Nanobody substitutions against ZapA

The target was cell division protein ZapA from Bacteria candidate phyla, possibly a single domain of it.

Target sequence: MKKTEVIVNIFGNDYRVISDDVDTERIKEVAEIVDAKMKEIHREFPLPSTTKIAVLACLNLVDDYLQRENQMNKKLSEMEERIRSLILKMDEAVP

Starting nanobody binder, numbered sequentially along the chain: QVQLQESGGGLVQAGGSLKLSCTASGLTGFFIILGWFRQIARKKREFVASIDTGDGEINYLDSVKGRFIISRDDAKNTLYLQMNSLKPEDTAVYYCAALVIYLSGGRIRIYSYWGQGTQVTVSS

Co-folded model of the target and the binder:
């Protein structure tokens, strides 16, 4: 299998990412999200420790992910209820 | 309801010393970093010193390392900055600040809180 190498810049540092299974556009997209969150936190509180900024970024990104997952599950449940209601109405109309 | 208030600023001659104090009230959370920042006229606010209240890690701006000492007194809820061997380039407004993480509304929240600032002027 061919190995893919991408260099991404996160919070001013270059990282070499090598994988035989990962799309280069996805690697870049992930890096951009992490970089943006770290810069947002640094702007709010200019800490000298990149490690602490990274941990804070992880906390926020994982919290965001879990919130979005909950919203998607809620939306899927609402759609499931609507489909069930439509099926019940169709059954009532068919003798 | 978080309040940070600085005191101890003033005018001092180069080579002199000042001790800044910051009283803190209403700070709660599971991750708290306390620190001092300064703003030199027409420049961005810059980090001076910090203390992580969890693991006790202390950090200093390189240009103040060895001259400034950050400390705190938990009984008085007070953060200190002992500033020694002051130079004219240390002239700035000094801010006490806190970075806090806590849970609010089922979400992880990161807040920064800032005092009003105290002027330090070092004459040559």
């Amino acid at each position: 299998m061919k190995k893919t190498e991408v260099i991404v810049n996160i919070f001013g540092n270059d990282y070499r990412v090598i994988s035989d299974d990962v799309d280069t556009e996805r690697i870049k997209e992930v890096a951009e999200i992490v970089d943006a969150k770290m810069k947002e936190i640094h702007r709010e509180f200019p800490l000298p420790s990149t490690t602490k900024i990274a941990v804070l970024a992880c906390l926020n990104l994982v919290d965001d992910y879990l919130q979005r997952e909950n919203q998607m599950n809620k939306k899927l449940s609402e759609m499931e209820e609507r489909i069930r209601s439509l099926i019940l109405k169709m059954d009532e109309a068919v003798p | 309801q978080v309040q940070l208030q600085e005191s101890g600023g003033g005018l001092v001659q180069a080579g002199g010393s000042l001790k800044l104090s910051c009283t803190a009230s209403g700070l709660t959370g599971f991750f708290i970093i306390l620190g001092w920042f300064r703003q030199i006229a027409r420049k961005k606010r810059e980090f001076v010193a910090s203390i992580d209240t969890g693991d006790g890690e202390i950090n200093y701006l390189d240009s103040v390392k060895g001259r400034f000492i950050i400390s705190r007194d938990d009984a008085k809820n007070t953060l200190y900055l002992q500033m020694n061997s002051l130079k004219p380039e240390d002239t700035a407004v000094y801010y006490c600040a806190a970075l806090v993480i806590y849970l609010s509304g089922g979400r992880i929240r990161i807040y920064s809180y800032w005092g009003q600032g105290t002027q330090v002027t070092v004459s040559s």

All structures and binding effects here are computed estimates that only experiments could confirm.

1. The variant with methionine in place of Leu103, tryptophan in place of Ile110 and alanine in place of Ser112, all in the binder's CDR3, showed better predicted binding. The starting design had no reliable placement on the target. Now Trp110 lay against the target's Ile41, Glu44 and Asn60, and Ala112 against its Phe45, while Met103 made no consistent contact. No substitution could be credited alone, and together they became the working design.

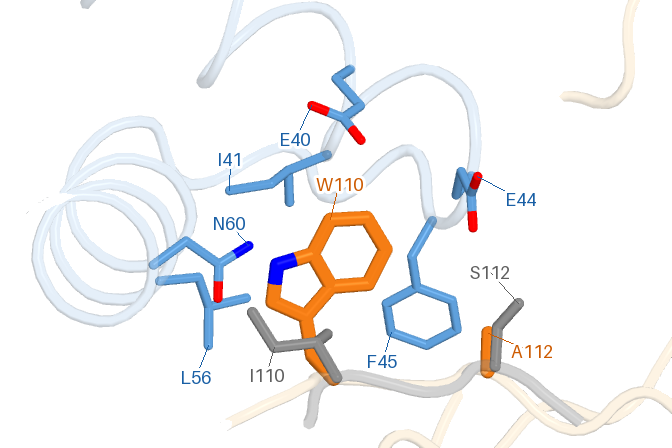
Tryptophan in place of Ile110 and alanine in place of Ser112 near the target's Ile41, Glu44, Phe45 and Asn60, with old side chains gray, new ones orange and target residues blue. Each close-up shows one of several predicted models, with close polar atoms joined by dashes; only those that persist from model to model count as bonds in the text.

2. With methionine in place of Ile33 in CDR1, engagement was predicted to be impaired. Ile33 had rested on the target's Phe45 and Leu47, but the variant could not be placed reliably. This hydrophobic loop may prefer a compact, branched side chain to a flexible one.

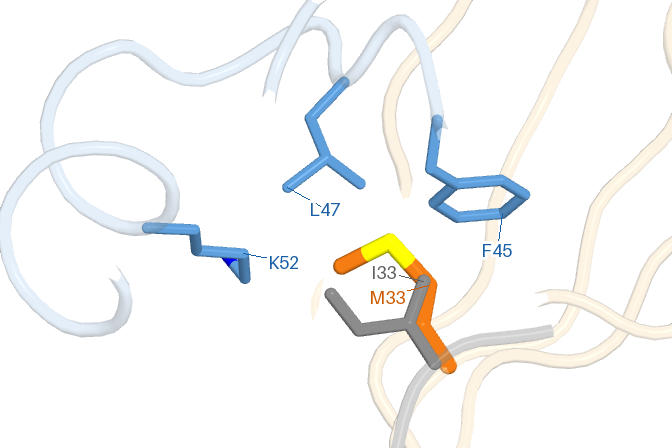
Methionine in place of Ile33, with the target's Phe45, Leu47 and Lys52.

3. According to the model, tyrosine in place of Arg107 in CDR3 likely diminished binding. Arginine had formed salt bridges with the target's Asp63 and Asp64 and leaned on Gln67. Tyrosine has no positive charge to offer these acids, and no dependable pose emerged.

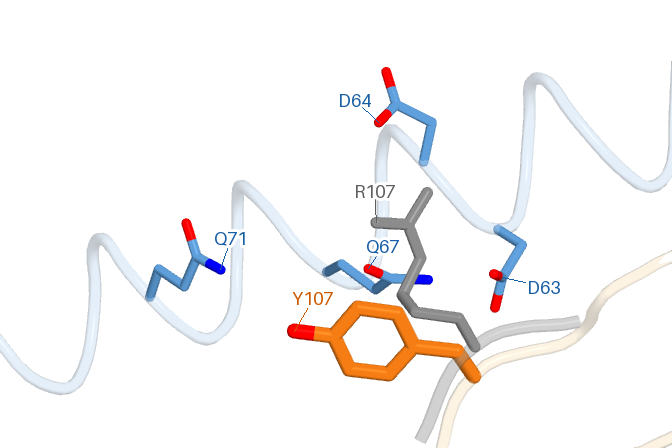
Tyrosine in place of Arg107, with the target's Asp63, Asp64 and Gln67.

4. The variant with proline in place of Ile108 in CDR3 showed poorer predicted binding. Ile108 had touched the target's Asp63 and hydrogen-bonded to it through the backbone. Proline lacks an amide hydrogen and restricts the loop, either of which could explain why the pose became uncertain.

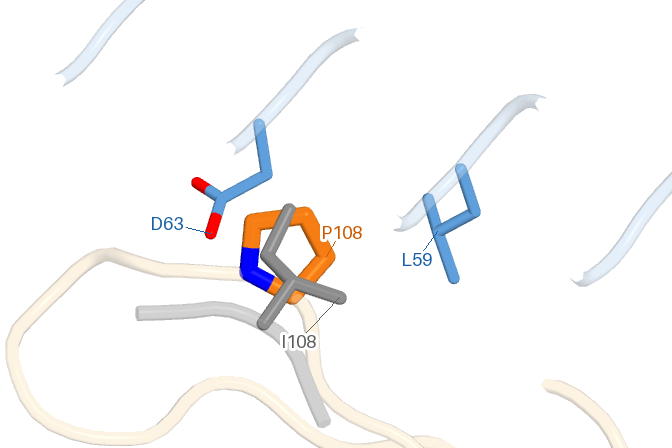
Proline in place of Ile108, with the target's Leu59 and Asp63.

5. When CDR3 took on valine in place of Ala97, tyrosine in place of Arg107 and tyrosine in place of Ala112, predicted engagement was impaired. Both alanines had sat against the target's Phe45, and arginine had paired with its Asp63 and Asp64. No clear pose remained. Tyr107 had already been unfavorable alone, so the effect of enlarging the alanines could not be separated.

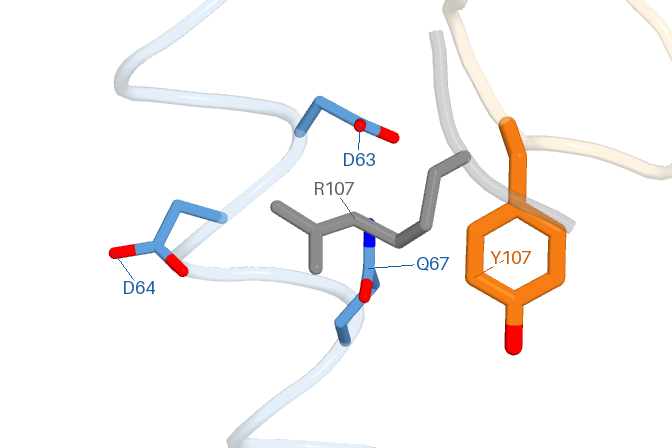
Tyrosine in place of Arg107, with the target's Asp63, Asp64 and Gln67.

6. In the model, lysine in place of Arg107 likely weakened binding. The positive charge stayed, yet the complex lost its defined arrangement. Arginine's broad guanidinium group may span the target's Asp63 and Asp64 in a way that lysine's single amine cannot.

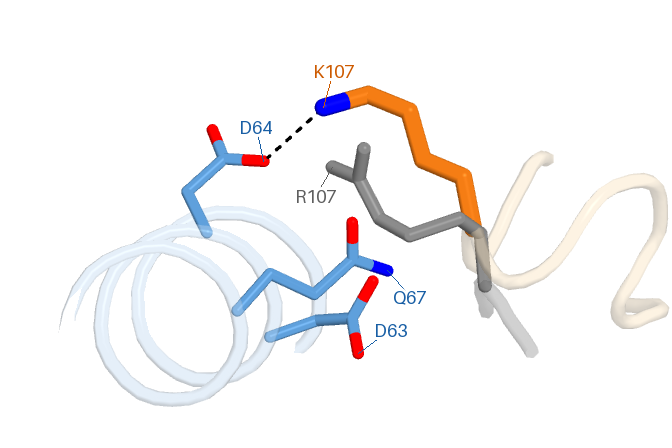
Lysine in place of Arg107, with the target's Asp63, Asp64 and Gln67.

7. The variant with asparagine in place of Trp110 showed essentially unchanged predicted binding. Tryptophan's packing against the target's Ile41, Glu44 and Asn60 gave way to a hydrogen bond with Asn60, and the binder's Phe31 gained contact with the target's Leu56. These gains may have offset the lost ring. The working design kept Trp110.

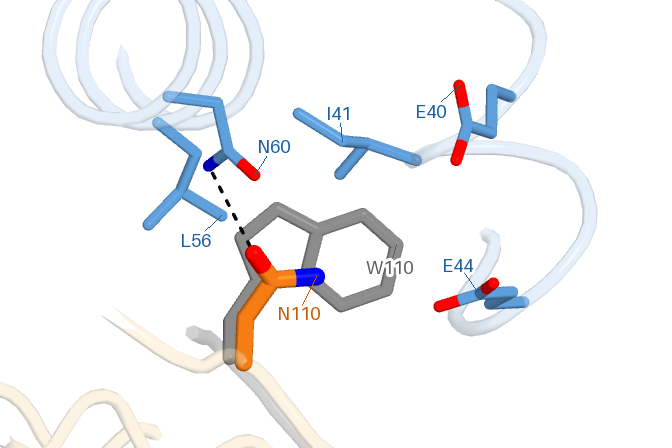
Asparagine in place of Trp110, with the target's Ile41, Glu44 and Asn60.

8. With asparagine in place of Leu99 in CDR3, engagement was expected to suffer. Leucine had lain against the target's Phe45, and the variant had no trustworthy pose. A polar amide probably made a poor cover for that aromatic ring.

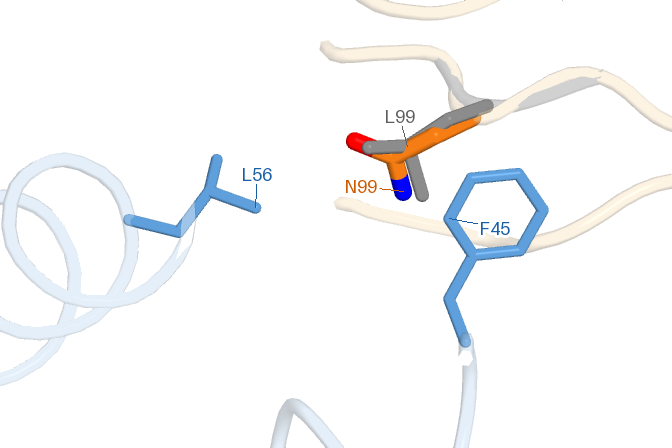
Asparagine in place of Leu99, with the target's Phe45 and Leu56.

9. By the model's estimate, isoleucine in place of Asn59 in CDR2 likely enhanced binding. Asparagine had rested on the target's Pro48, whereas isoleucine only grazed Pro48 and Ser49, so the contacts did not explain the gain. Ile59 joined the working design.

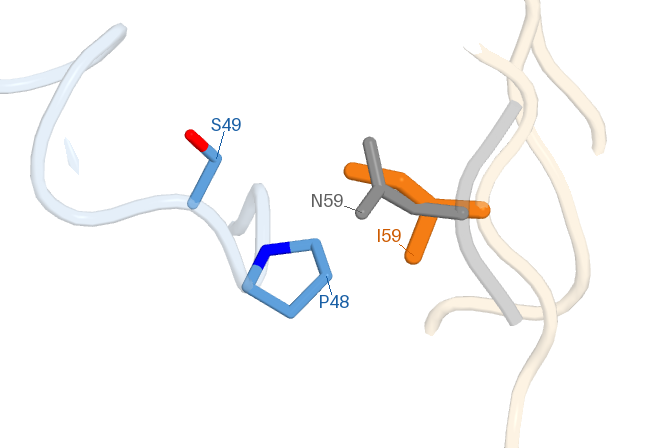
Isoleucine in place of Asn59, with the target's Pro48 and Ser49.

10. The variant with leucine in place of Ala112 showed poorer predicted binding. Leucine still met the target's Phe45, but the binder's Ala97 lost contact with that ring, its Leu99 with the target's Leu56, and its Trp110 with the target's Glu44. The larger side chain seemed to push neighboring CDR3 residues away.

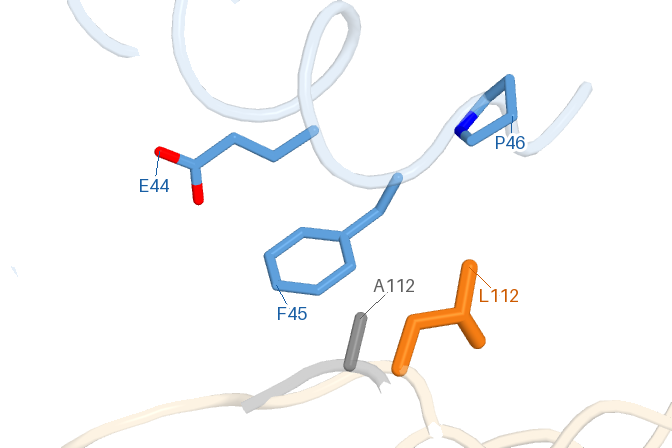
Leucine in place of Ala112, with the target's Glu44, Phe45 and Pro46.

11. Once the binder took on glutamate in place of Asp52, asparagine in place of Ile59 and lysine in place of Arg107, predicted engagement was severely impaired. Asp52 in CDR2 had formed a salt bridge with the target's Lys52, and Arg107 with its Asp63 and Asp64. Although the charges were conserved, no reliable pose survived. Asn59 and Lys107 had each fared worse in single comparisons, leaving the role of Glu52 unknown.

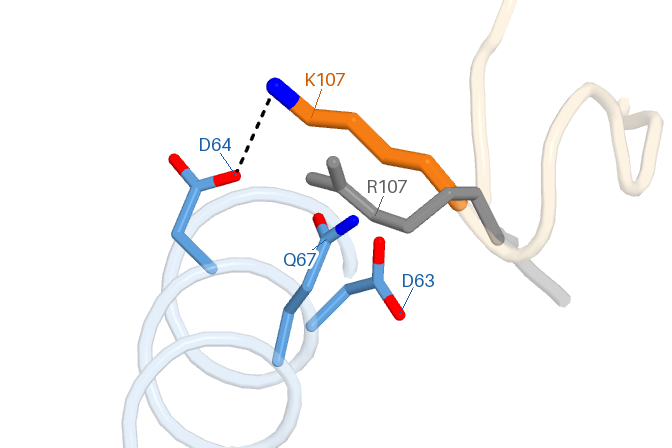
Lysine in place of Arg107, with the target's Asp63, Asp64 and Gln67.

12. The model suggested that asparagine in place of Arg107 diminished binding. Asparagine touched and hydrogen-bonded to the target's Gln67, but the salt bridges with Asp63 and Asp64 were gone. Given the tyrosine and lysine results, this site appeared to want arginine's charge and shape together.

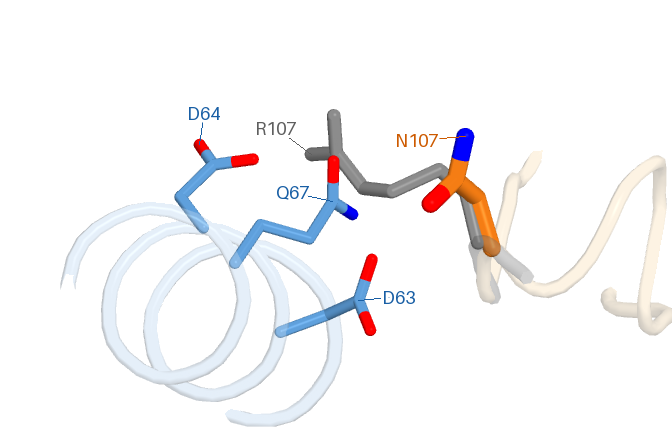
Asparagine in place of Arg107, with the target's Asp63, Asp64 and Gln67.

13. The variant with tryptophan in place of Phe31 in CDR1 showed much better predicted binding. Phenylalanine had made no lasting contact, whereas tryptophan lay across the target's Lys52, Val55, Leu56 and Leu59. The larger ring probably reached far enough to cover this mostly nonpolar helix face. New hydrogen bonds also linked the backbone of the binder's Ile108 to the target's Asn60, and the binder's framework Trp114 to the backbone of the target's Glu44. Trp31 entered the working design.

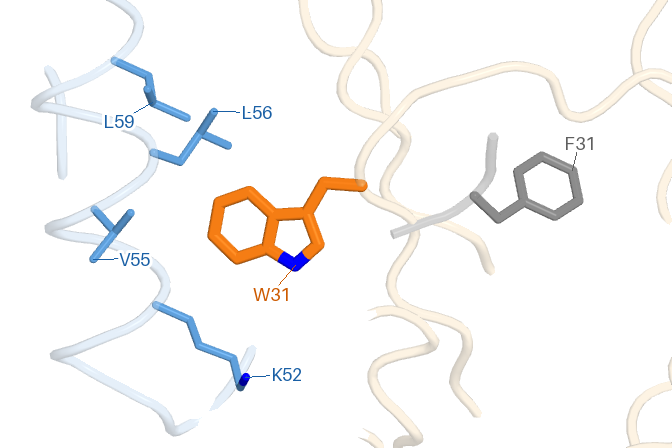
Tryptophan in place of Phe31, with the old binder overlaid on the new pose beside the target's Lys52, Val55, Leu56 and Leu59.

14. With asparagine in place of Ile59, isoleucine in place of Trp110 and asparagine in place of Tyr111, predicted engagement was impaired. Asn59 returned to the target's Pro48, and position 111 made no steady contact before or after. Ile110 touched the target's Leu56 and Asn60 but lacked tryptophan's reach to Glu40, Ile41 and Glu44 and its hydrogen bond to Asn60. The binder's Trp31, Leu99 and Ile108 also lost contacts. The decline could not be assigned to one substitution.

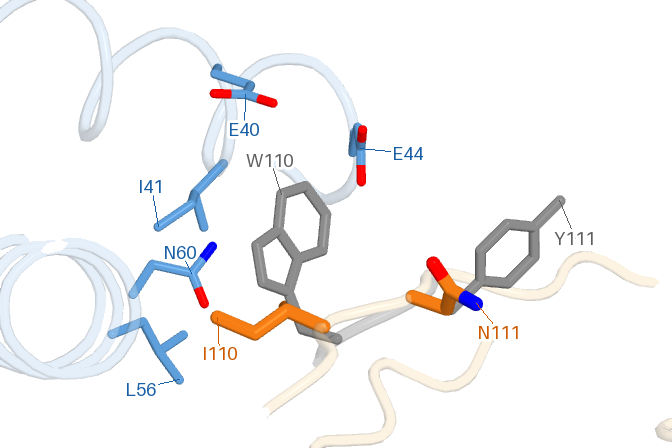
Isoleucine in place of Trp110 and asparagine in place of Tyr111, with the target's Glu40, Ile41, Glu44, Leu56 and Asn60.

15. According to the model, leucine in place of Ala112, now alongside Trp31, likely diminished binding sharply. Alanine had fitted against the target's Glu44 and Phe45, while leucine kept only Phe45. The binder's Trp110 gained a hydrogen bond to the target's Glu44 and packing against Asn60. However, the binder's Ala97 left the target's Phe45, Leu99 left Leu56, and Ile108 lost its bond to Asn60, again suggesting crowding.

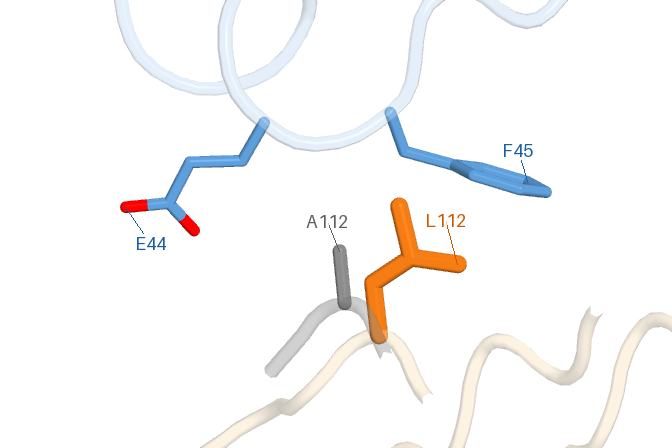
Leucine in place of Ala112, with the target's Glu44 and Phe45.

16. The variant with leucine in place of Ala97 showed far poorer predicted binding. Alanine's methyl group had sat against the target's Phe45, and with leucine the binder could not be placed reliably. There was probably too little room beside the ring.

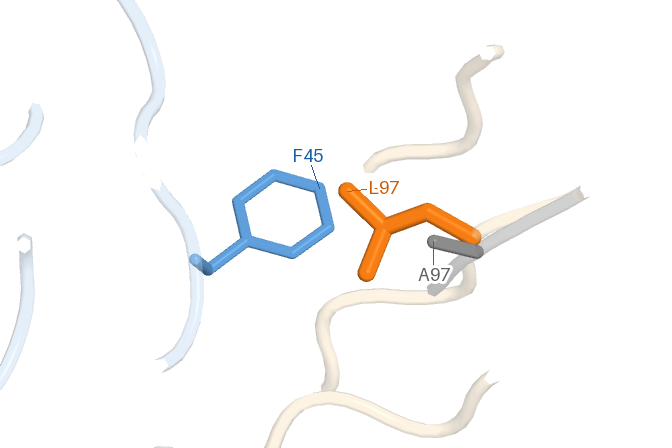
Leucine in place of Ala97, with the variant overlaid on the earlier pose beside the target's Phe45.

17. When the binder took on tryptophan in place of Ile33, arginine in place of Ile59 and phenylalanine in place of Ile101, predicted engagement was greatly impaired. Ile33 had contacted the target's Phe45 and Leu47, Ile59 had skimmed Leu47, Pro48 and Ser49, and Ile101 in CDR3 had rested on Leu56. No convincing pose remained. Added bulk was a plausible cause, though none of these substitutions was tested alone.

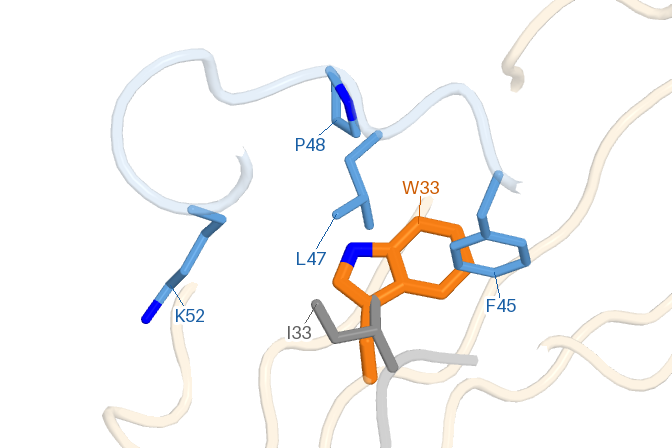
Tryptophan in place of Ile33, with the target's Phe45, Leu47, Pro48 and Lys52.

18. In the model, asparagine in place of Asp55 in CDR2 likely had little effect on binding. A salt bridge with the target's Lys52 faded to a light touch, and the binder's Glu57 stopped packing against that lysine, while its framework Phe47 gained contact with the target's Leu47. The binder's Asp52 and Glu57 may have supplied enough negative charge. The working design kept Asp55.

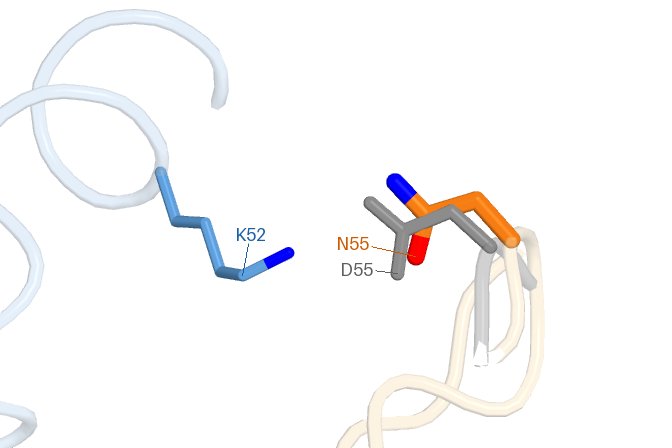
Asparagine in place of Asp55, with the target's Lys52.

19. The variant with asparagine in place of Asp52, tyrosine in place of Leu99 and phenylalanine in place of Trp110 showed far poorer predicted binding. Asn52 only brushed the target's Lys52, without aspartate's salt bridge. Tyr99 kept leucine's partners, the target's Phe45 and Leu56. Phe110 met the target's Leu56, Leu59 and Asn60, giving up Glu40, Ile41, Glu44 and the hydrogen bond to Asn60. The binder's Trp31 and Glu57 also stopped packing against Lys52, and its Ile108 lost the bond to Asn60. These losses may have added up, but their shares were unresolved.

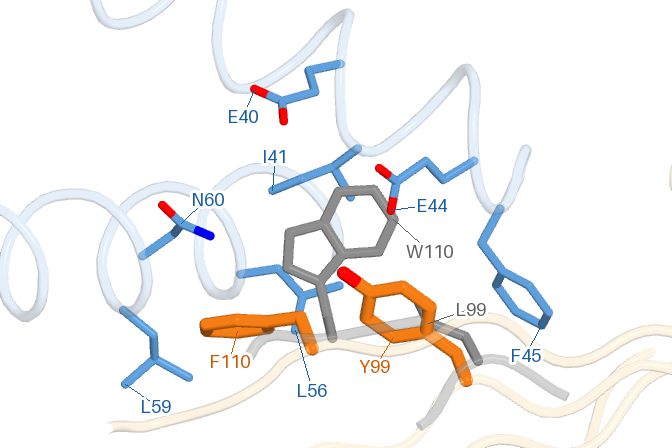
Phenylalanine in place of Trp110 and tyrosine in place of Leu99, with the target's Glu44, Phe45, Leu56, Leu59 and Asn60.

The best design overall was variant 13, carrying Trp31, Ile59, Met103, Trp110 and Ala112. Its predicted binding was far better than that of the starting design, though confidence in the interface was only moderate.

Final sequence: QVQLQESGGGLVQAGGSLKLSCTASGLTGFWIILGWFRQIARKKREFVASIDTGDGEIIYLDSVKGRFIISRDDAKNTLYLQMNSLKPEDTAVYYCAALVIYMSGGRIRWYAYWGQGTQVTVSS

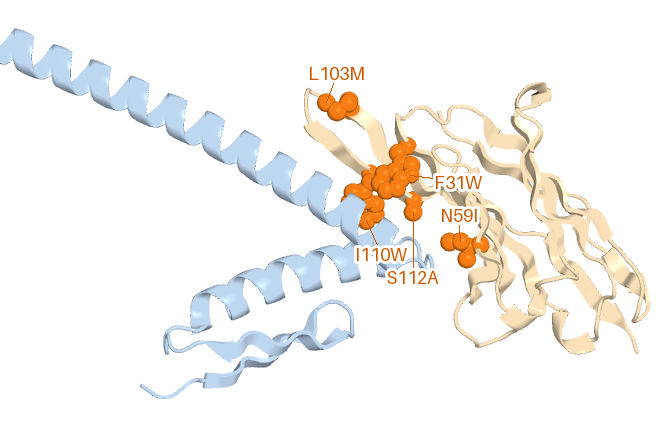
The whole final complex, with the target pale blue, the binder pale orange and side chains that differ from the start as orange spheres.

The predictions favored a binder that covered the target's hydrophobic surfaces closely. Around the target's Phe45, that meant small alanines at binder positions 97 and 112 and aliphatic side chains at 33 and 99, with framework Phe37 and Trp114 meeting the adjacent Pro46. On the helix bearing the target's Leu56, the clearest gain came from a large tryptophan at binder position 31, accompanied by Ile101. The binder's Trp110 reached from the target's Ile41 to Asn60, although asparagine did about as well before Trp31 was added. Isoleucine was preferred to asparagine at binder position 59 for no evident reason.

Among polar contacts, the predictions favored arginine at binder position 107 for the target's Asp63 and Asp64, and a backbone at 108 free to hydrogen-bond. The target's Lys52 faced the binder's acidic Asp52, Asp55 and Glu57, of which Asp55 could be made neutral with little change. They argued against leucine at binder positions 97 and 112, methionine at 33, a polar amide at 99, proline at 108 and every replacement tried for Arg107, even lysine.